Q: A tyrosine sits on a strand of the CRISPR-associated endoribonuclease Cas2, in the site facing this nanobody.

Target: MFVLVTYDVNITSPLGQNRLRQVAKTCLNYGKRVQNSVFECVLTEAQFVLLKDKLSEIISQSDDSICFYKLGNNWKRHVERIGKDTSVDVTDVLIL

Starting nanobody: EVQLVESGGGLVQAGGSLRLSCVASGITISKHLIAWYRQPPGNERDWVATILNNLLFYADSVKGRFTVSRDNAKNTLYLQMNSLEPEDTATYYCWDFNTEIWGQGTLVTVSS

Computed backbone of the complex, before any changes:
């Protein structure tokens, strides 16, 4: 499956910079970095579950958010979110 | 209300070119993640191309032949399709990831 991962994090602090570095390292196991906080990943469904779990442990659930955009076919859910705004409608503006 | 309206489909010979348009209303297209999908006859919808700000992403099957672009003043997404092949025959759809809305589709038929 092909997944675009976007990470919304405040990098003005060392803690945010460190979390971004860890998110990047994790995503690079499955793909490539296309912008500072944007990654494209090619992975299996099992690897996607593991990726979501690992990224959930890295990010600040209160300050950060990740969106997973499932590019490709037959996804009942094209968008999945973790972290801040997980209860909010997907009409939000993308932040890079 | 959010709407995506595709146009520009038609019959074209193999090796030809066609430009599709997707006009958005109810959203600002530059603030959303928008994609082109296509549904070949008797098949499921396949991802074609996505634009995110200035980043462009393509399915391997269309790389080098198709170009996605955006005109923010017209709130319109474009798909320029070159070197068309019979395998490109499909109904082409816009998809907004943020609102989860499909357009109605526009049919492209590539004859050999």
């Amino acid at each position: 499956m092909f997944v675009l991962v976007t990470y919304d994090v405040n990098i003005t602090s060392p803690l945010g910079q460190n979390r971004l570095r860890q998110v990047a390292k994790t995503c690079l196991n499955y793909g490539k970095r296309v912008q500072n906080s944007v990654f494209e990943c090619v992975l299996t469904e099992a690897q996607f579950v593991l990726l979501k779990d690992k990224l959930s442990e890295i990010i600040s659930q209160s300050d950060d958010s990740i969106c997973f955009y499932k590019l490709g076919n037959n996804w009942k859910r094209h968008v999945e979110r973790i972290g801040k705004d997980t209860s909010v409608d997907v009409t939000d503006v993308l932040i890079l | 209300e959010v709407q995506l309206v595709e146009s520009g489909g038609g019959l074209v010979q193999a090796g030809g070119s066609l430009r599709l348009s997707c006009v958005a209303s109810g959203i600002t297209i530059s603030k959303h993640l928008i994609a082109w999908y296509r549904q070949p006859p008797g098949n499921e919808r396949d991802w074609v191309a996505t634009i995110l700000n200035n980043l462009l992403f393509y399915a391997d099957s269309v790389k080098g032949r198709f170009t996605v672009s955006r005109d923010n003043a017209k709130n319109t997404l474009y798909l320029q399709m070159n070197s068309l092949e019979p395998e490109d025959t499909a109904t082409y759809y816009c998809w907004d990831f943020n609102t989860e809305i499909w357009g109605q589709g526009t049919l492209v038929t590539v004859s050999s």

What surrounds it?

A: That tyrosine, target Y69, shares a largely hydrophobic surface with F2, L4 and L71, bordered by polar residues such as Q35 and E40. Numbering runs sequentially along each chain, not by antibody convention. All structures and outcomes here are unverified predictions from a structural model.

Q: What does the binder mutation L33S, in CDR1, do?

A: It is predicted to bind worse. Leucine rests against target Y69, while serine yields no reliable pose, suggesting that the ring needs a nonpolar neighbor.

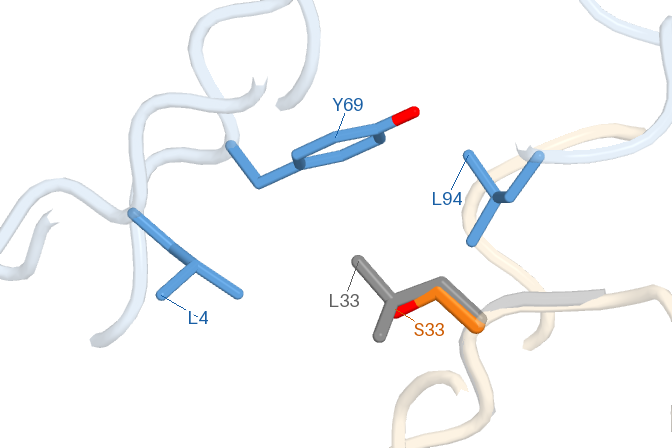
L33S overlaid on the earlier pose, with the old side chain gray, the new one orange, and target L4, Y69 and L94 blue. Here and below, any dashes link polar atoms that lie close in one sampled model; the text follows the consensus of the predictions, so the two can differ.

Q: And W95E, in CDR3?

A: This too is predicted to bind worse. Tryptophan lies against target H78, and a small, charged glutamate probably cannot replace that broad surface. The pose becomes uncertain, and the starting design stays.

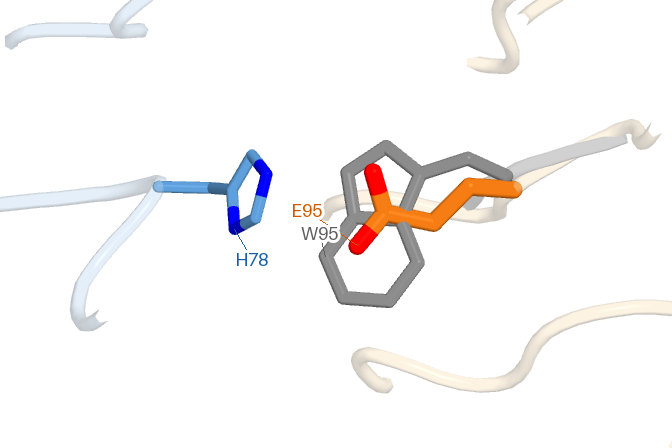
W95E overlaid on the earlier pose, beside target H78.

Q: What about F57Y/F97Y, in CDR2 and CDR3?

A: The pair is predicted to bind better and becomes the best design so far. Binder 57 trades target L4 and V34 for F2, L4 and L71, plus a hydrogen bond to E40. Binder 97 still touches target Y69, L71, H78 and V79. The pose shifts, letting binder N53 and N54 hydrogen-bond to target Q35, so neither mutation earns sole credit.

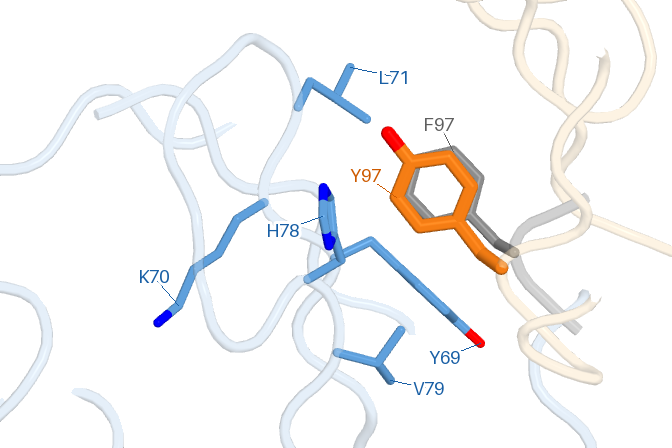
F97Y among target Y69, L71, H78 and V79.

Q: How does N53G/Y57F, in CDR2, compare?

A: Predicted binding is about the same, so neither is kept. Phenylalanine retains target F2, L4 and L71 but cannot hydrogen-bond to E40. Glycine gives up the bond to target Q35, while binder L52 reaches target L94.

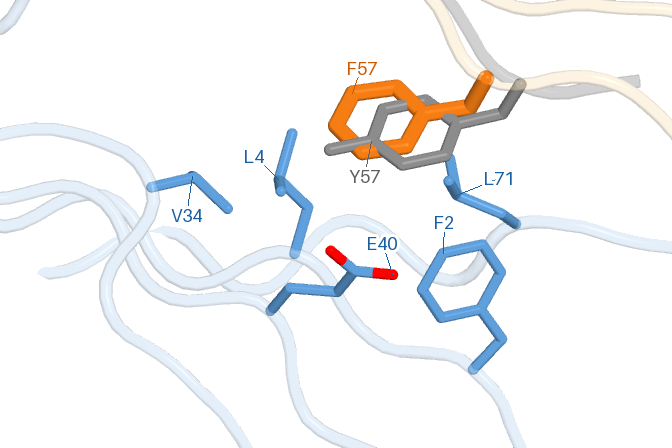
Y57F near target F2, L4, E40 and L71.

Q: And L55I/Y97S, in CDR2 and CDR3?

A: It is predicted to bind far worse, with no dependable pose. Binder L55 touches target V34 and Q35, and Y97 covers the patch around target Y69. Removing that ring is a plausible cause, though isoleucine's different branching may contribute.

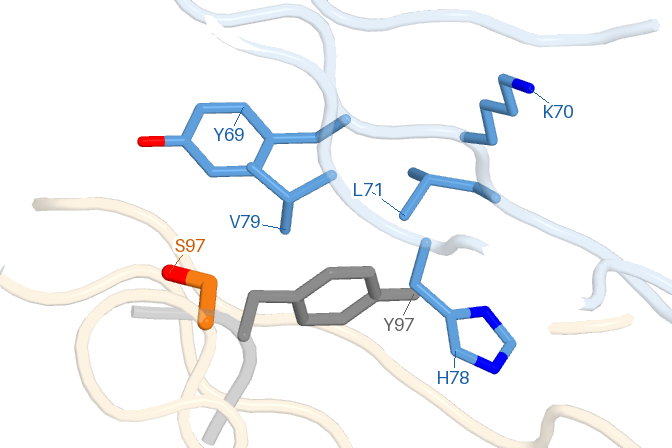
Y97S near target Y69, L71, H78 and V79.

Q: What does N53G do alone?

A: It is predicted to bind better and is carried forward. Binder 53 and N54 lose their hydrogen bonds to target Q35, and glycine only grazes L94 and L96. Binder L52 gains target L94, perhaps because the loop settles more freely. Since adding Y57F cancels the gain, the Y57 hydroxyl appears useful.

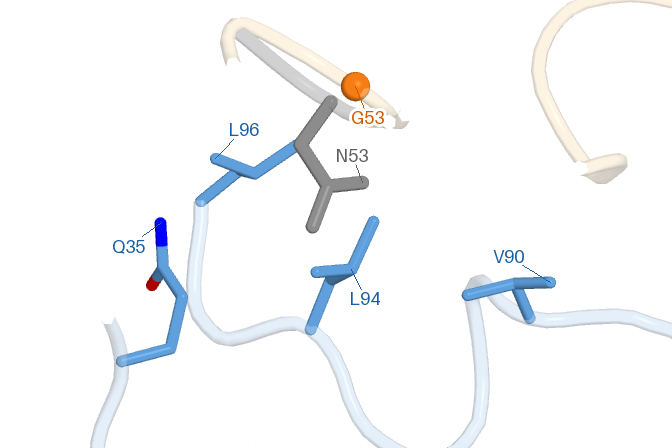
N53G near target Q35, L94 and L96.

Q: What about Y57K?

A: The model predicts far worse binding. Lysine forms a salt bridge with target E40 and keeps F2, but loses L4 and L71 and approaches the like charge of target K32. Charge pairing apparently cannot replace the ring.

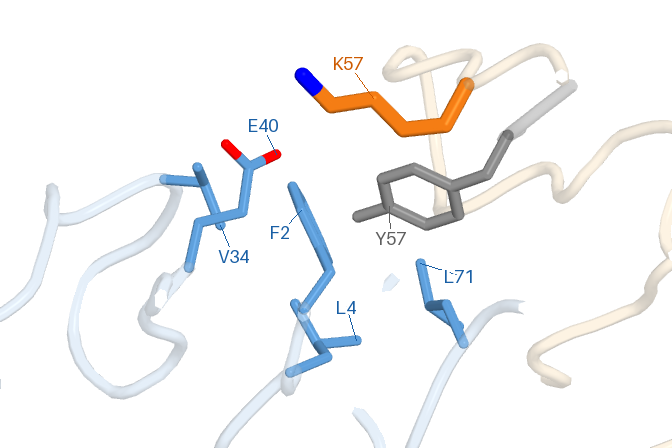
Y57K near target F2, L4, E40 and L71.

Q: And Y97R?

A: It is predicted to bind worse. The pose shifts as arginine leaves target Y69 and H78, touching C67 and V79 and hydrogen-bonding to T6 and, through a backbone contact, R81. These links seem a poor trade for the aromatic packing.

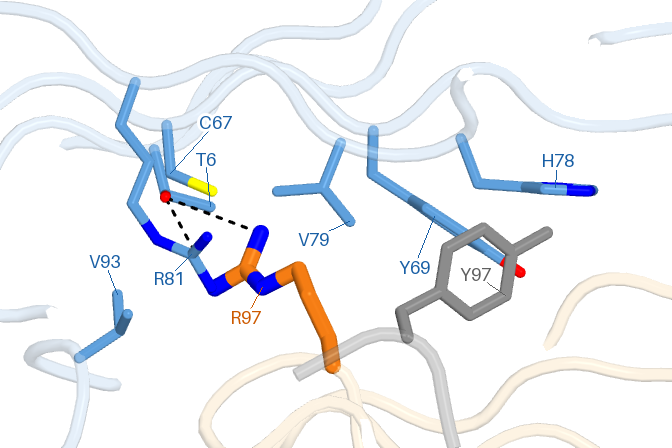
Y97R near target T6, C67, Y69, V79 and R81.

Q: How does T50V, in CDR2, fare?

A: Far worse binding is predicted. Both similarly shaped side chains touch target L71, and binder L52 loses target L94. The contacts do not explain so large a drop.

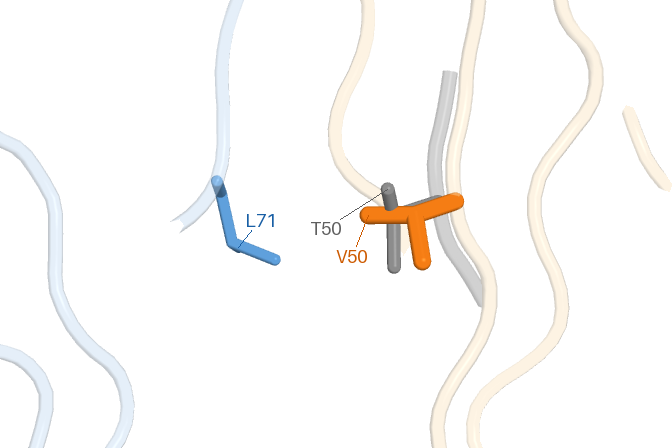
T50V beside target L71.

Q: What about Y97I?

A: Isoleucine is predicted to bind worse. It touches target Y69, H78 and V79 as tyrosine does, but binder W47 loses target L71. A flat ring may fit this patch better than a branched chain.

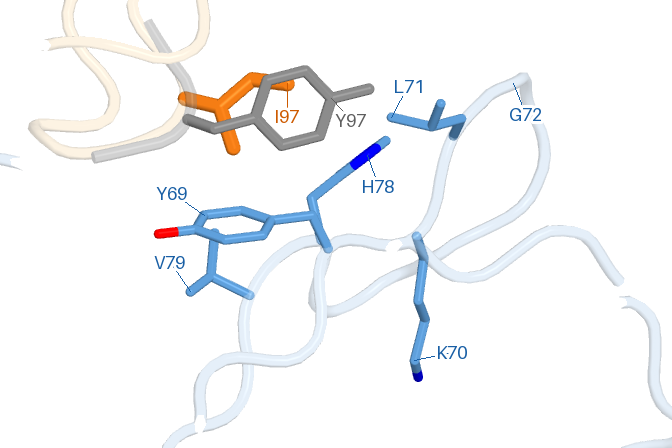
Y97I near target Y69, L71, H78 and V79.

Q: And L33F/L55E?

A: Together they are predicted to bind far worse, and no trustworthy pose emerges. Phenylalanine may crowd target Y69, where leucine fits, while glutamate puts charge where leucine meets nonpolar target V34. Either could be responsible.

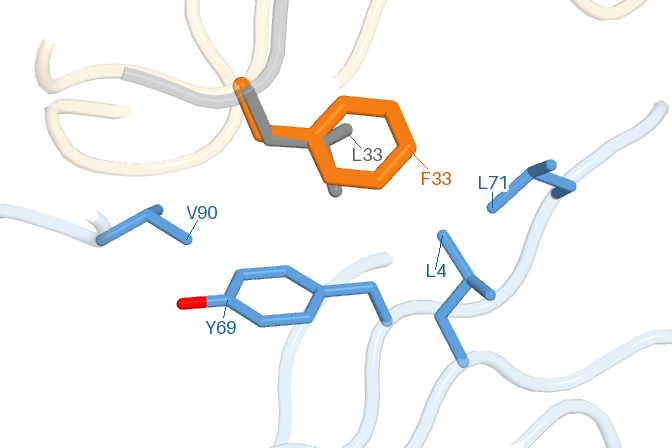
L33F overlaid on the earlier pose, near target L4, Y69 and L71.

Q: What does L52F, in CDR2, do?

A: Predicted binding is essentially unchanged, so leucine stays. The ring touches target V38 instead of L94, apparently exchanging one hydrophobic contact for a comparable one.

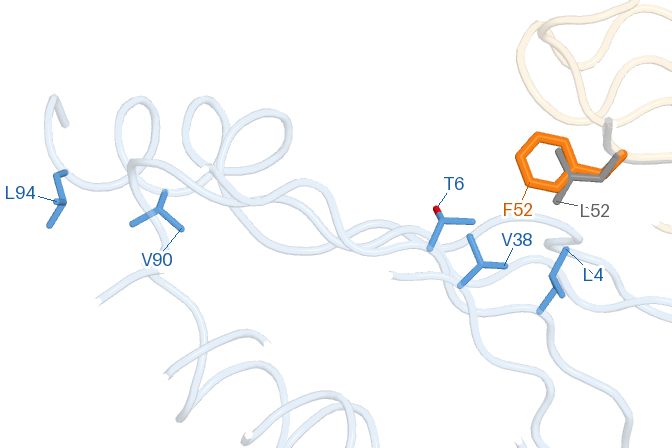
L52F near target L4, V38 and L94.

Q: What about G53D/L55A?

A: This design is predicted to bind far worse. Aspartate hydrogen-bonds to target Q35, but alanine loses V34 and finds no stable partner. The pose shifts and binder L52 leaves target L94. Lost packing, lost loop flexibility or both may be to blame.

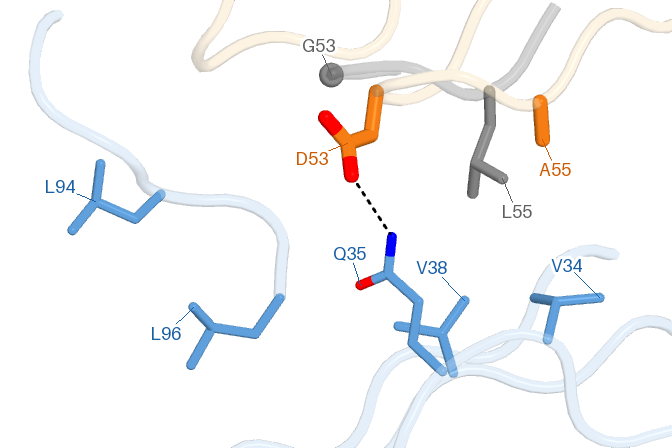
G53D/L55A near target V34, Q35 and L94.

Q: And Y57I?

A: The prediction is far worse binding. Isoleucine still touches target F2, L4, E40 and L71, but the E40 hydrogen bond goes, as do binder N98's bonds to target Y69 and R81. Phenylalanine's milder effect suggests that the ring matters beyond its hydroxyl.

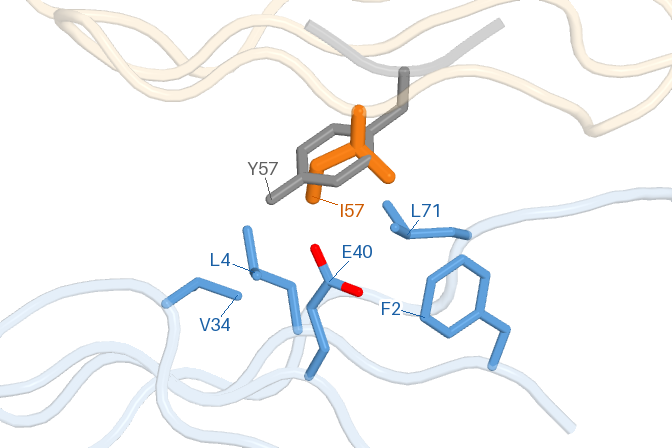
Y57I near target F2, L4, E40 and L71.

Q: How about T50W/N98I, in CDR2 and CDR3?

A: It is predicted to bind far worse, without a credible pose. Tryptophan may be too bulky for threonine's place against target L71. Isoleucine lacks the amide with which binder N98 hydrogen-bonds to target Y69 and the V88 backbone. Their effects cannot be separated.

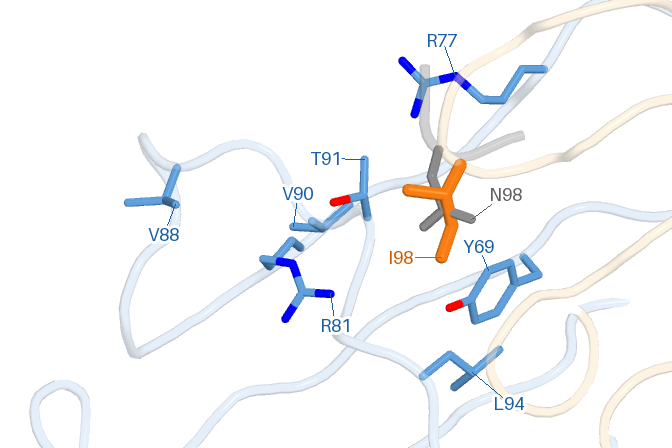
N98I near target Y69, R81 and V88.

Q: What does L33V do?

A: Valine is predicted to bind better, making this the best design so far. Like leucine, it touches target Y69. Binder Y97 now hydrogen-bonds to the target K70 backbone and cedes V79 to binder E100, while binder L52 gains target L4. A shorter but still nonpolar side chain may let its neighbors settle closer.

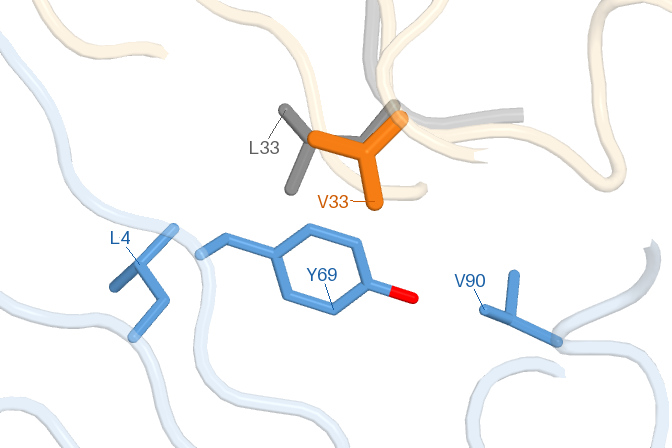
L33V near target L4, Y69 and V90.

Q: And Y97N?

A: Asparagine is predicted to bind far worse. It keeps target Y69 but loses H78 and the bond to the K70 backbone, probably being too short to span them.

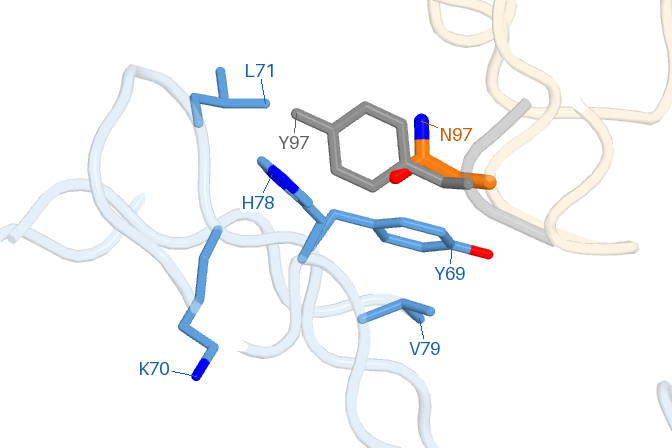
Y97N near target Y69, K70 and H78.

Q: Which design is best overall?

A: The one carrying L33V/N53G/F57Y/F97Y, which is predicted to bind far better than the start, with a confidently modelled interface.

Final nanobody: EVQLVESGGGLVQAGGSLRLSCVASGITISKHVIAWYRQPPGNERDWVATILGNLLYYADSVKGRFTVSRDNAKNTLYLQMNSLEPEDTATYYCWDYNTEIWGQGTLVTVSS

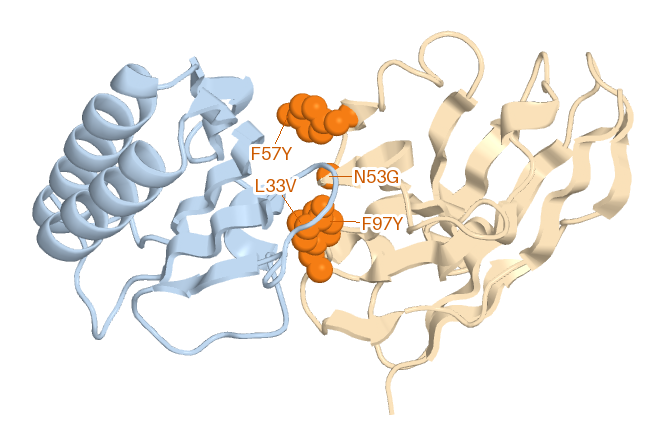
The final complex, with the target pale blue, the binder pale orange and side chains that differ from the start as orange spheres.

Q: What does this target want from a binder?

A: The predictions favor tyrosine at binder 57, covering target F2, L4 and L71 while hydrogen-bonding to E40, and at binder 97, spanning target Y69 and H78. They favor a compact nonpolar residue at binder 33 against Y69, threonine at 50 against L71, glycine at 53 and tryptophan at 95 against H78. Binder 52 accepts leucine or phenylalanine. Binder L55 and N98 look worth keeping, though they change only in paired mutations.

The predictions disfavor replacing either tyrosine with a charged, small or aliphatic residue, placing serine at 33 or glutamate at 95, and giving up hydrophobic packing for a salt bridge or hydrogen bond.